The target is a Hint domain-containing protein from Devosia.

Target sequence: MKLTWFGSDTFRIHAAGSMIVVEGKDRLAGVDHSELVSGADHVFAFDAAPTVPAGWKPRAPLKMLEAGEGLRAPDVVQIGNGALAVDADGEAPLILLKREVELSGRWVGQSVVAMVGTNLARRGESLLLRHAPRLLALAGSDAEVEAAFGVLPPLLDGTGLVALERALAVEV

Starting binder sequence: SDDDLERLARKMQQKFEEFKEEAKDIDDRDELYKLFFKFWRELRKDVRKFVKKDPDKADYLNRFLHDIQQELIALVFRR

The predicted pose of the binder on its target:
């Protein structure tokens, strides 16, 4: 799975043969919107994805009974105010997290969490006290990322830590 | 261009080896963090300049930058 952060709440995700664009509210300086969404299979506004009930979890893995069946469309849902989950076949669950949201379920330990915005050190600390995601990816200003790198590494218990760079894809 | 990308990757690796040498003898955590963030800012600056010039080649930096980040975390926070 590839994850590209373009700034603010804007991401491009390549997962299970699909390209998904999640858009923030603001147009980004230096980002051509038509290029951003070019070839996208799905485009979602971050805050407009469908909400789901408490206790939601990613779909069960697809068992291949017959060759030639297409992959299911990715599931993109709001699991909390400011938390977007992306569930694609054969990929780890992805959580885009722009606010402090209480996450629940064992599947969070299998997930990639992209944490967006401000207070990344405190929000990351709070997350790591309760969960050990596969990867914590930081999408924020240089100052926010540096503050987080000063605090979070001793709290990592099997969790990877990476800083996202604008327009640079990361294999997750 | 591919030559520019390869040159950047070599520069990044050389800077990382220099950081590892300087960091070996630092026992003070605050000094180690200062050295780490100085190196980290320089690395990110060079990557950002390249991405602006040649965004289509950005995927080549994907794996390399991620690998360096993981080695940095292990080196600085292995204690």
């Amino acid at each position: 799975m590839k994850l590209t952060w373009f700034g603010s709440d804007t991401f491009r995700i390549h997962a299970a043969g699909s390209m998904i664009v999640v858009e923030g509210k603001d147009r980004l300086a230096g980002v051509d919107h038509s290029e951003l969404v070019s070839g996208a299979d799905h485009v979602f506004a971050f805050d407009a994805a469908p909400t789901v009930p408490a206790g939601w979890k990613p779909r069960a893995p697809l068992k291949m009974l017959e060759a030639g069946e297409g992959l299911r469309a990715p599931d993109v849902v709001q699991i909390g105010n400011g938390a977007l989950a992306v569930d694609a076949d054969g990929e780890a669950p992805l959580i885009l997290l722009k606010r402090e949201v209480e996450l629940s379920g064992r599947w969070v330990g299998q997930s990639v969490v992209a944490m967006v915005g401000t207070n990344l050190a405190r929000r990351g600390e709070s997350l790591l006290l309760r969960h050990a995601p596969r990867l914590l990816a930081l999408a924020g200003s240089d100052a926010e990322v540096e503050a987080a790198f000063g605090v979070l590494p001793p709290l990592l218990d099997g969790t990877g830590l990476v800083a996202l760079e604008r327009a640079l894809a990361v294999e997750v | 261009s591919d030559d520019d990308l390869e040159r950047l990757a070599r520069k990044m690796q050389q800077k990382f080896e220099e950081f590892k040498e300087e960091a070996k003898d630092i026992d003070d955590r605050d000094e180690l963090y200062k050295l780490f963030f100085k190196f980290w800012r320089e690395l990110r600056k060079d990557v950002r300049k390249f991405v602006k010039k040649d965004p289509d080649k950005a995927d080549y930096l994907n794996r390399f930058l991620h690998d360096i980040q993981q080695e940095l975390i292990a080196l600085v926070f292995r204690r």

All structures and effects on binding described here are computed by a model rather than measured.

## Candidate 1

What happens when the starting binder is changed from F to Y at position 36, in its second helix?

Result: Computed binding goes down. In the starting design, F36 rests against the target's F149, whereas the mutant cannot be placed on the target with confidence. Tyrosine adds only a hydroxyl group, so the position may have little tolerance for extra size or polarity. The starting design remains the parent, the best design so far and the one that receives the next mutation.

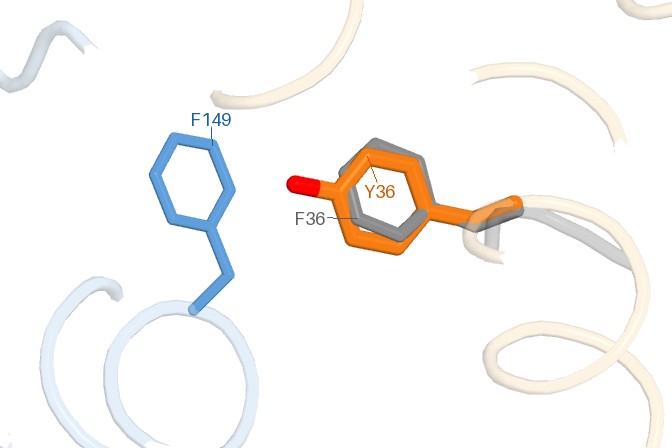
F to Y at position 36, overlaid on the parent's pose near target F149, with the old side chain gray, the new one orange and target residues blue. These views use one predicted model apiece and draw its polar contacts as dashes; a bond that most other predictions lack is treated as absent in the text.

## Candidate 2

How does the binder fare with R to Q at position 48, farther along the second helix?

Result: This mutation is predicted to weaken binding greatly, and it is dropped. The parent's R48 forms salt bridges with the target's D142 and E165. Glutamine is polar but shorter and uncharged, so it cannot make such ion pairs. Their loss is the likely cause, although the mutant's pose is too uncertain to show what Q48 does instead.

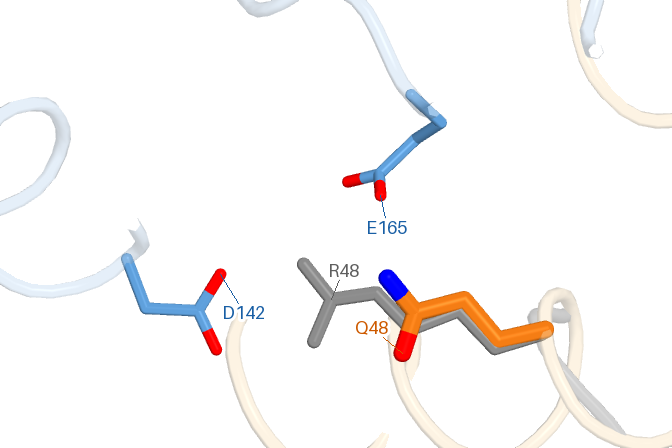
R to Q at position 48, overlaid on the parent's pose beside target D142 and E165.

## Candidate 3

One helical turn earlier, what is the effect of R to F at position 44?

Result: Computed binding falls sharply, so the parent keeps its arginine. R44 pairs with the target's D142 and E165 and also lies against E165. No reliable binding position emerges with F44. A hydrophobic ring offers nothing to balance these carboxylates and may shield them from water, probably making it a poor match for this acidic patch.

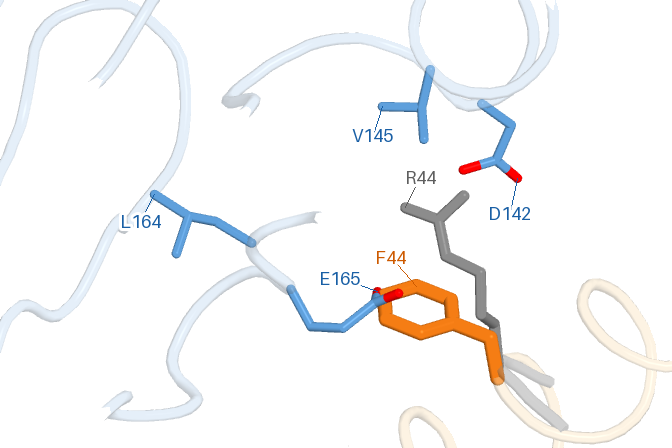
R to F at position 44, overlaid on the parent's pose with target D142, V145, L164 and E165.

## Candidate 4

In the binder's third helix, what follows from Q to R at position 69?

Result: The change is predicted to be very harmful and is not kept. Q69 sits against the target's V162 and hydrogen bonds to the backbone of A163, both in a strand. The arginine variant has no dependable pose. A backbone hydrogen bond needs the right reach and angle, and a longer, charged side chain may not fit where the neutral amide does.

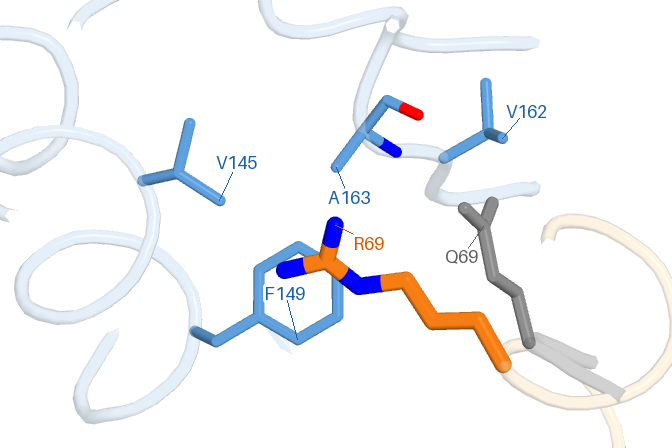
Q to R at position 69, overlaid on the parent's pose with target V145, F149, V162 and A163.

## Candidate 5

What does I to Q at position 73, also in the third helix, do to computed binding?

Result: It goes down, and the parent is unchanged. I73 nestles against the target's F149 and L161, a hydrophobic surface where a helix meets a strand. With Q73, the placement of the binder becomes uncertain. Isoleucine's branched hydrocarbon suits those neighbors, while an amide would presumably give up contact with water and gain little in return.

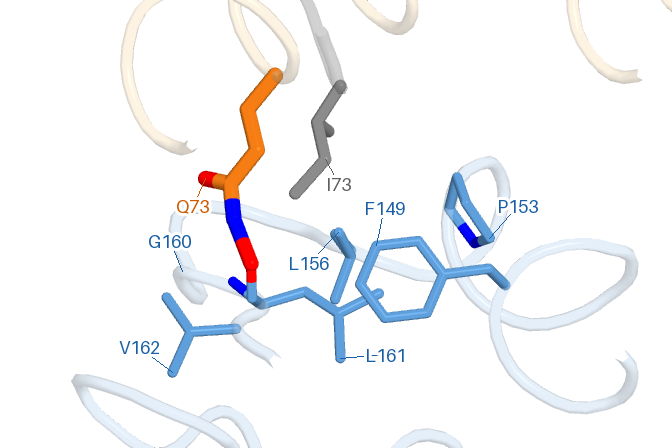
I to Q at position 73, with target F149, P153, L156, L161 and V162.

## Candidate 6

How does I to E at position 73 compare with the parent?

Result: Glutamate is predicted to weaken binding, so it is set aside. The model finds no convincing arrangement to replace the packing of I73 on the target's F149 and L161. Neither of those side chains can compensate for a negative charge, which suggests the same mismatch between a polar group and an oily surface as in candidate 5.

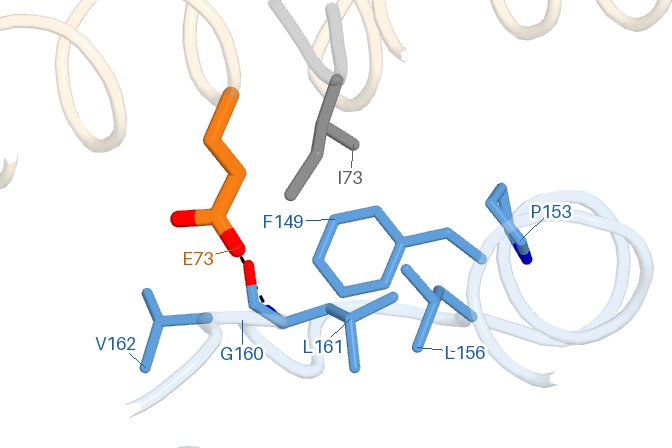
I to E at position 73, with target F149, P153, L156, L161 and V162.

## Candidate 7

And what about I to R at position 73?

Result: Computed binding drops steeply, and I73 stays. Its contacts with the target's F149 and L161 again give way to an unresolved pose. Neutral, negative and positive polar side chains have all done worse here, pointing to a need for hydrophobic packing. Arginine's greater length may account for its larger penalty.

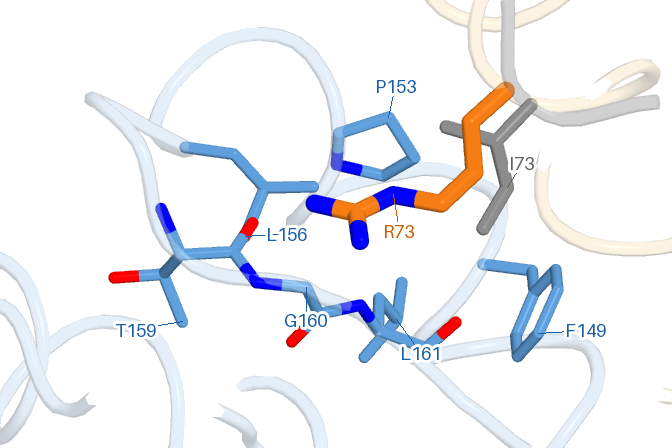
I to R at position 73, overlaid on the parent's pose with target F149, P153, L156 and L161.

## Candidate 8

Back in the second helix, what comes of R to Y at position 48?

Result: The mutation is predicted to be strongly harmful and is discarded. Tyrosine can donate a hydrogen bond, but it cannot reproduce the salt bridges from R48 to the target's D142 and E165, and the complex is not modelled with confidence. Since glutamine also fares badly, positive charge appears to matter here more than polarity or bulk alone.

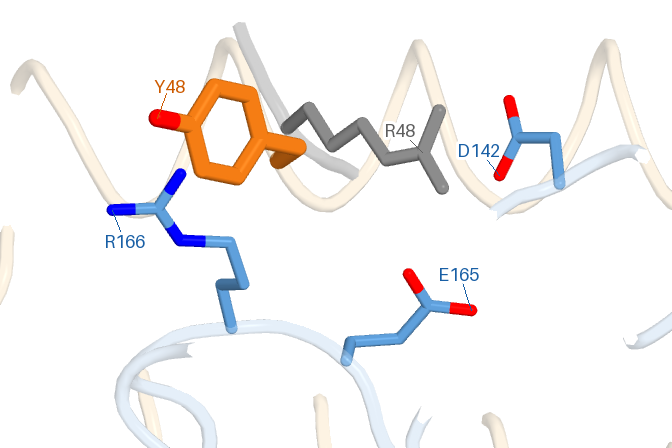
R to Y at position 48, with target D142, E165 and R166.

## Candidate 9

What is the effect of Q to E at position 70, in the third helix?

Result: The swap is predicted to be harmless, leaving computed binding about the same. Q70 hydrogen bonds to the backbone of the target's L161, while E70 makes no lasting contact with the target. That bond therefore seems to contribute little, a reminder that a visible contact can be dispensable. With no clear gain, the parent retains Q70.

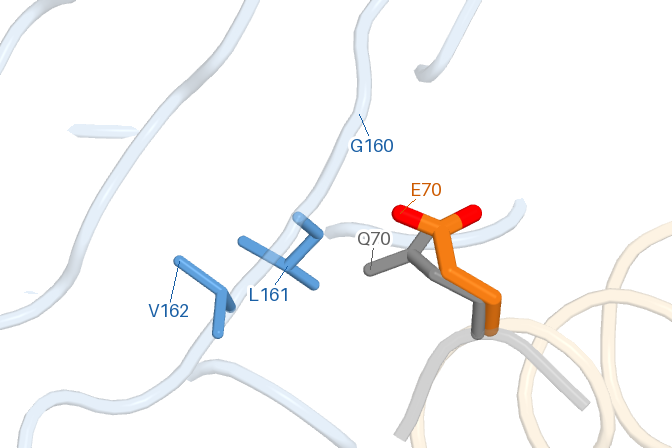
Q to E at position 70, with target G160, L161 and V162.

## Candidate 10

How does the design respond to H to L at position 66, in the same helix?

Result: Computed binding goes up. H66 touches the target's V162, and L66 keeps that contact while also reaching V170. The binder's N62, meanwhile, stops packing against V170. Leucine is probably a better partner than the polar histidine ring for these hydrophobic strand residues. This candidate becomes the parent, carrying L66 forward.

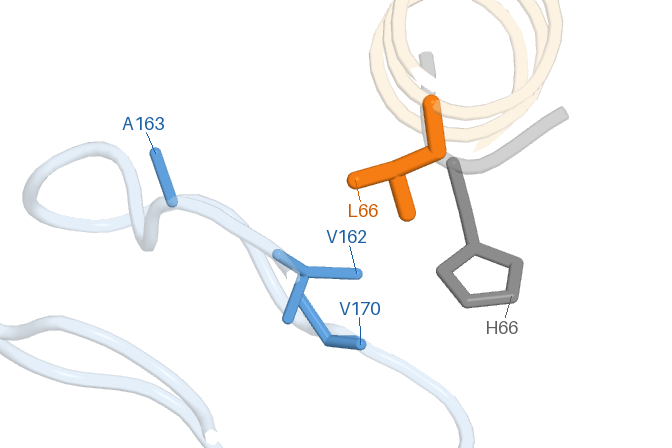
H to L at position 66, with target V162, A163 and V170.

## Candidate 11

With L66 in place, what does Q to R at position 69 do?

Result: It is again predicted to weaken binding severely, and Q69 is retained. In this parent, Q69 leans on the target's V162 without a steady hydrogen bond to A163, and R69 once more leaves the pose in doubt. Losing that bond is thus unlikely to be the whole explanation. Arginine's size or charge probably suits this spot poorly in either parent.

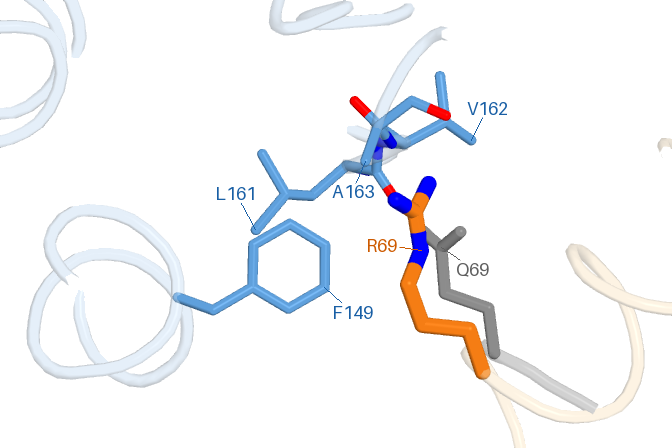
Q to R at position 69, overlaid on the parent's pose with target F149, L161, V162 and A163.

## Candidate 12

What happens with L to Q at position 66?

Result: Computed binding goes down, so leucine stays. L66 spans the target's V162 and V170, but Q66 touches only V170. Histidine and glutamine each reach just one of these valines and each do worse than leucine, which supports the idea that this position favors a nonpolar side chain covering both.

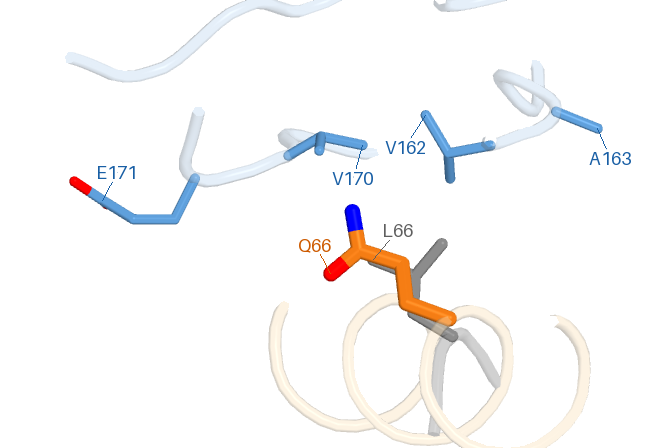
L to Q at position 66, with target V162, A163, V170 and E171.

## Candidate 13

In the second helix, how does F to L at position 37 turn out?

Result: The mutation is predicted to strengthen binding, and it joins L66 in the new parent. F37 lies against the target's E146 and F149, whereas L37 touches only E146. Elsewhere, the binder's Y33 gains a hydrogen bond to the backbone of E146 and packs against G150, and its D59 gains a hydrogen bond to the backbone of A169. The salt bridge from binder R44 to target E165 is lost.

The local contacts alone do not explain the gain. The smaller side chain may let the binder settle differently against the target's helix.

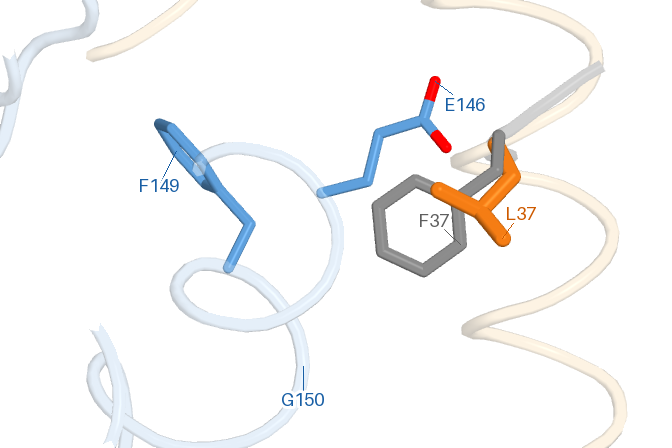
F to L at position 37, with target E146, F149 and G150.

## Candidate 14

Next door, what is the outcome of F to L at position 36?

Result: Computed binding rises substantially, and this candidate becomes the parent. F36 contacts the target's F149, yet L36 has no consistent contact with the target. Other binder residues gain packing: R48 and L65 against the target's E165, and D59 against A169. At the same time, binder Y33 and N62 lose their hydrogen bonds to the backbones of E146 and A169, respectively.

No new contact at position 36 accounts for the improvement. Tyrosine was harmful here, albeit in an earlier parent, so a smaller nonpolar residue may leave room for a better overall fit than either ring allows.

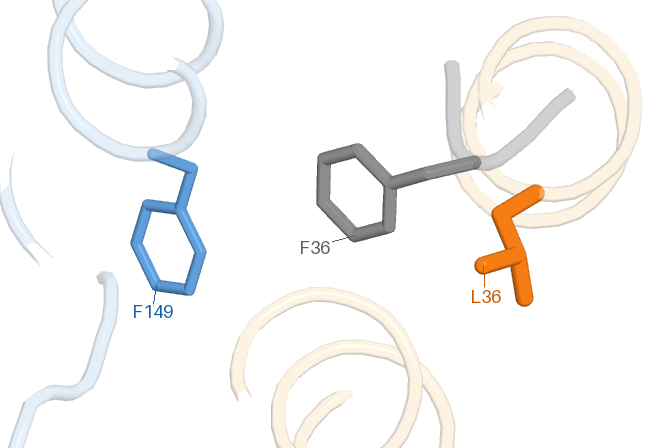
F to L at position 36, with target F149.

## Candidate 15

In the third helix, what does D to F at position 59 change?

Result: Computed binding holds roughly steady. D59 packs against the target's A169 and hydrogen bonds to its backbone. F59 gives up that bond and spreads over the target's K2, A169 and V170. Binder V51 picks up contact with target A167, and packing against target E165 passes from binder R48 to R44. These gains and losses may simply cancel, and the parent keeps D59.

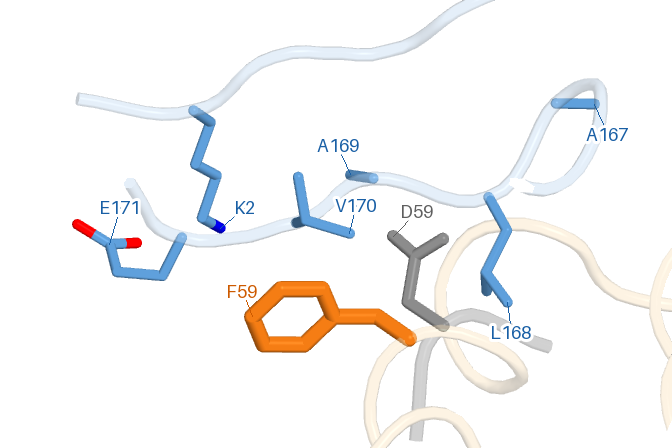
D to F at position 59, with target K2, A167, L168, A169, V170 and E171.

## The best design and its lessons

Candidate 14 is the best overall, with a confidently modelled interface and far better computed binding than the start. It carries F to L at position 36, F to L at position 37 and H to L at position 66.

Final binder sequence: SDDDLERLARKMQQKFEEFKEEAKDIDDRDELYKLLLKFWRELRKDVRKFVKKDPDKADYLNRFLLDIQQELIALVFRR

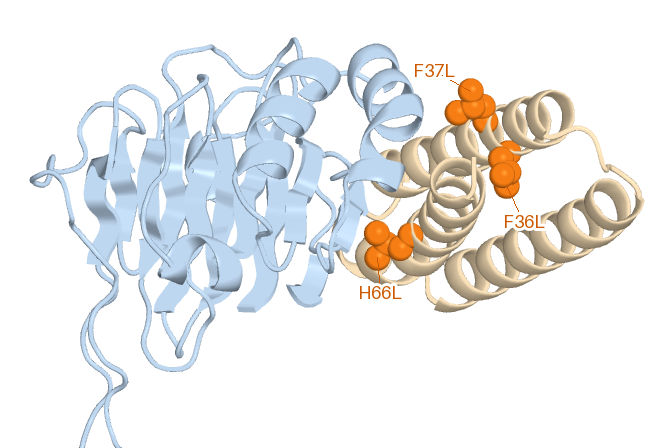
The final complex, with the target pale blue, the binder pale orange and side chains that differ from the start shown as orange spheres.

The predictions favor a binder that pairs positive charges with the target's acidic patch. In the final model, binder R48 forms salt bridges with D142 and E165, R44 with D142 and E146, and R41 with E146. Every uncharged replacement tried at 44 or 48 is predicted to be very harmful.

The neighboring hydrophobic surface favors nonpolar partners: binder I73 against target F149, P153 and L161, and binder L66 against V162. Polar or charged residues are best avoided at 73, as are histidine and glutamine at 66. Between them, Q69 packs against the target's F149 and A163 and hydrogen bonds to the A163 backbone, a place where arginine is strongly disfavored. Binder W40, V76 and F77 add packing along the target's helical surface, though their roles are untested, like that of R41.

At binder positions 36 and 37, the predictions prefer leucine to an aromatic ring, even at the cost of direct contact with the target's F149. Positions 59 and 70 each tolerate the substitution tried, suggesting more freedom there than at the arginines facing the acidic patch or in the hydrophobic center.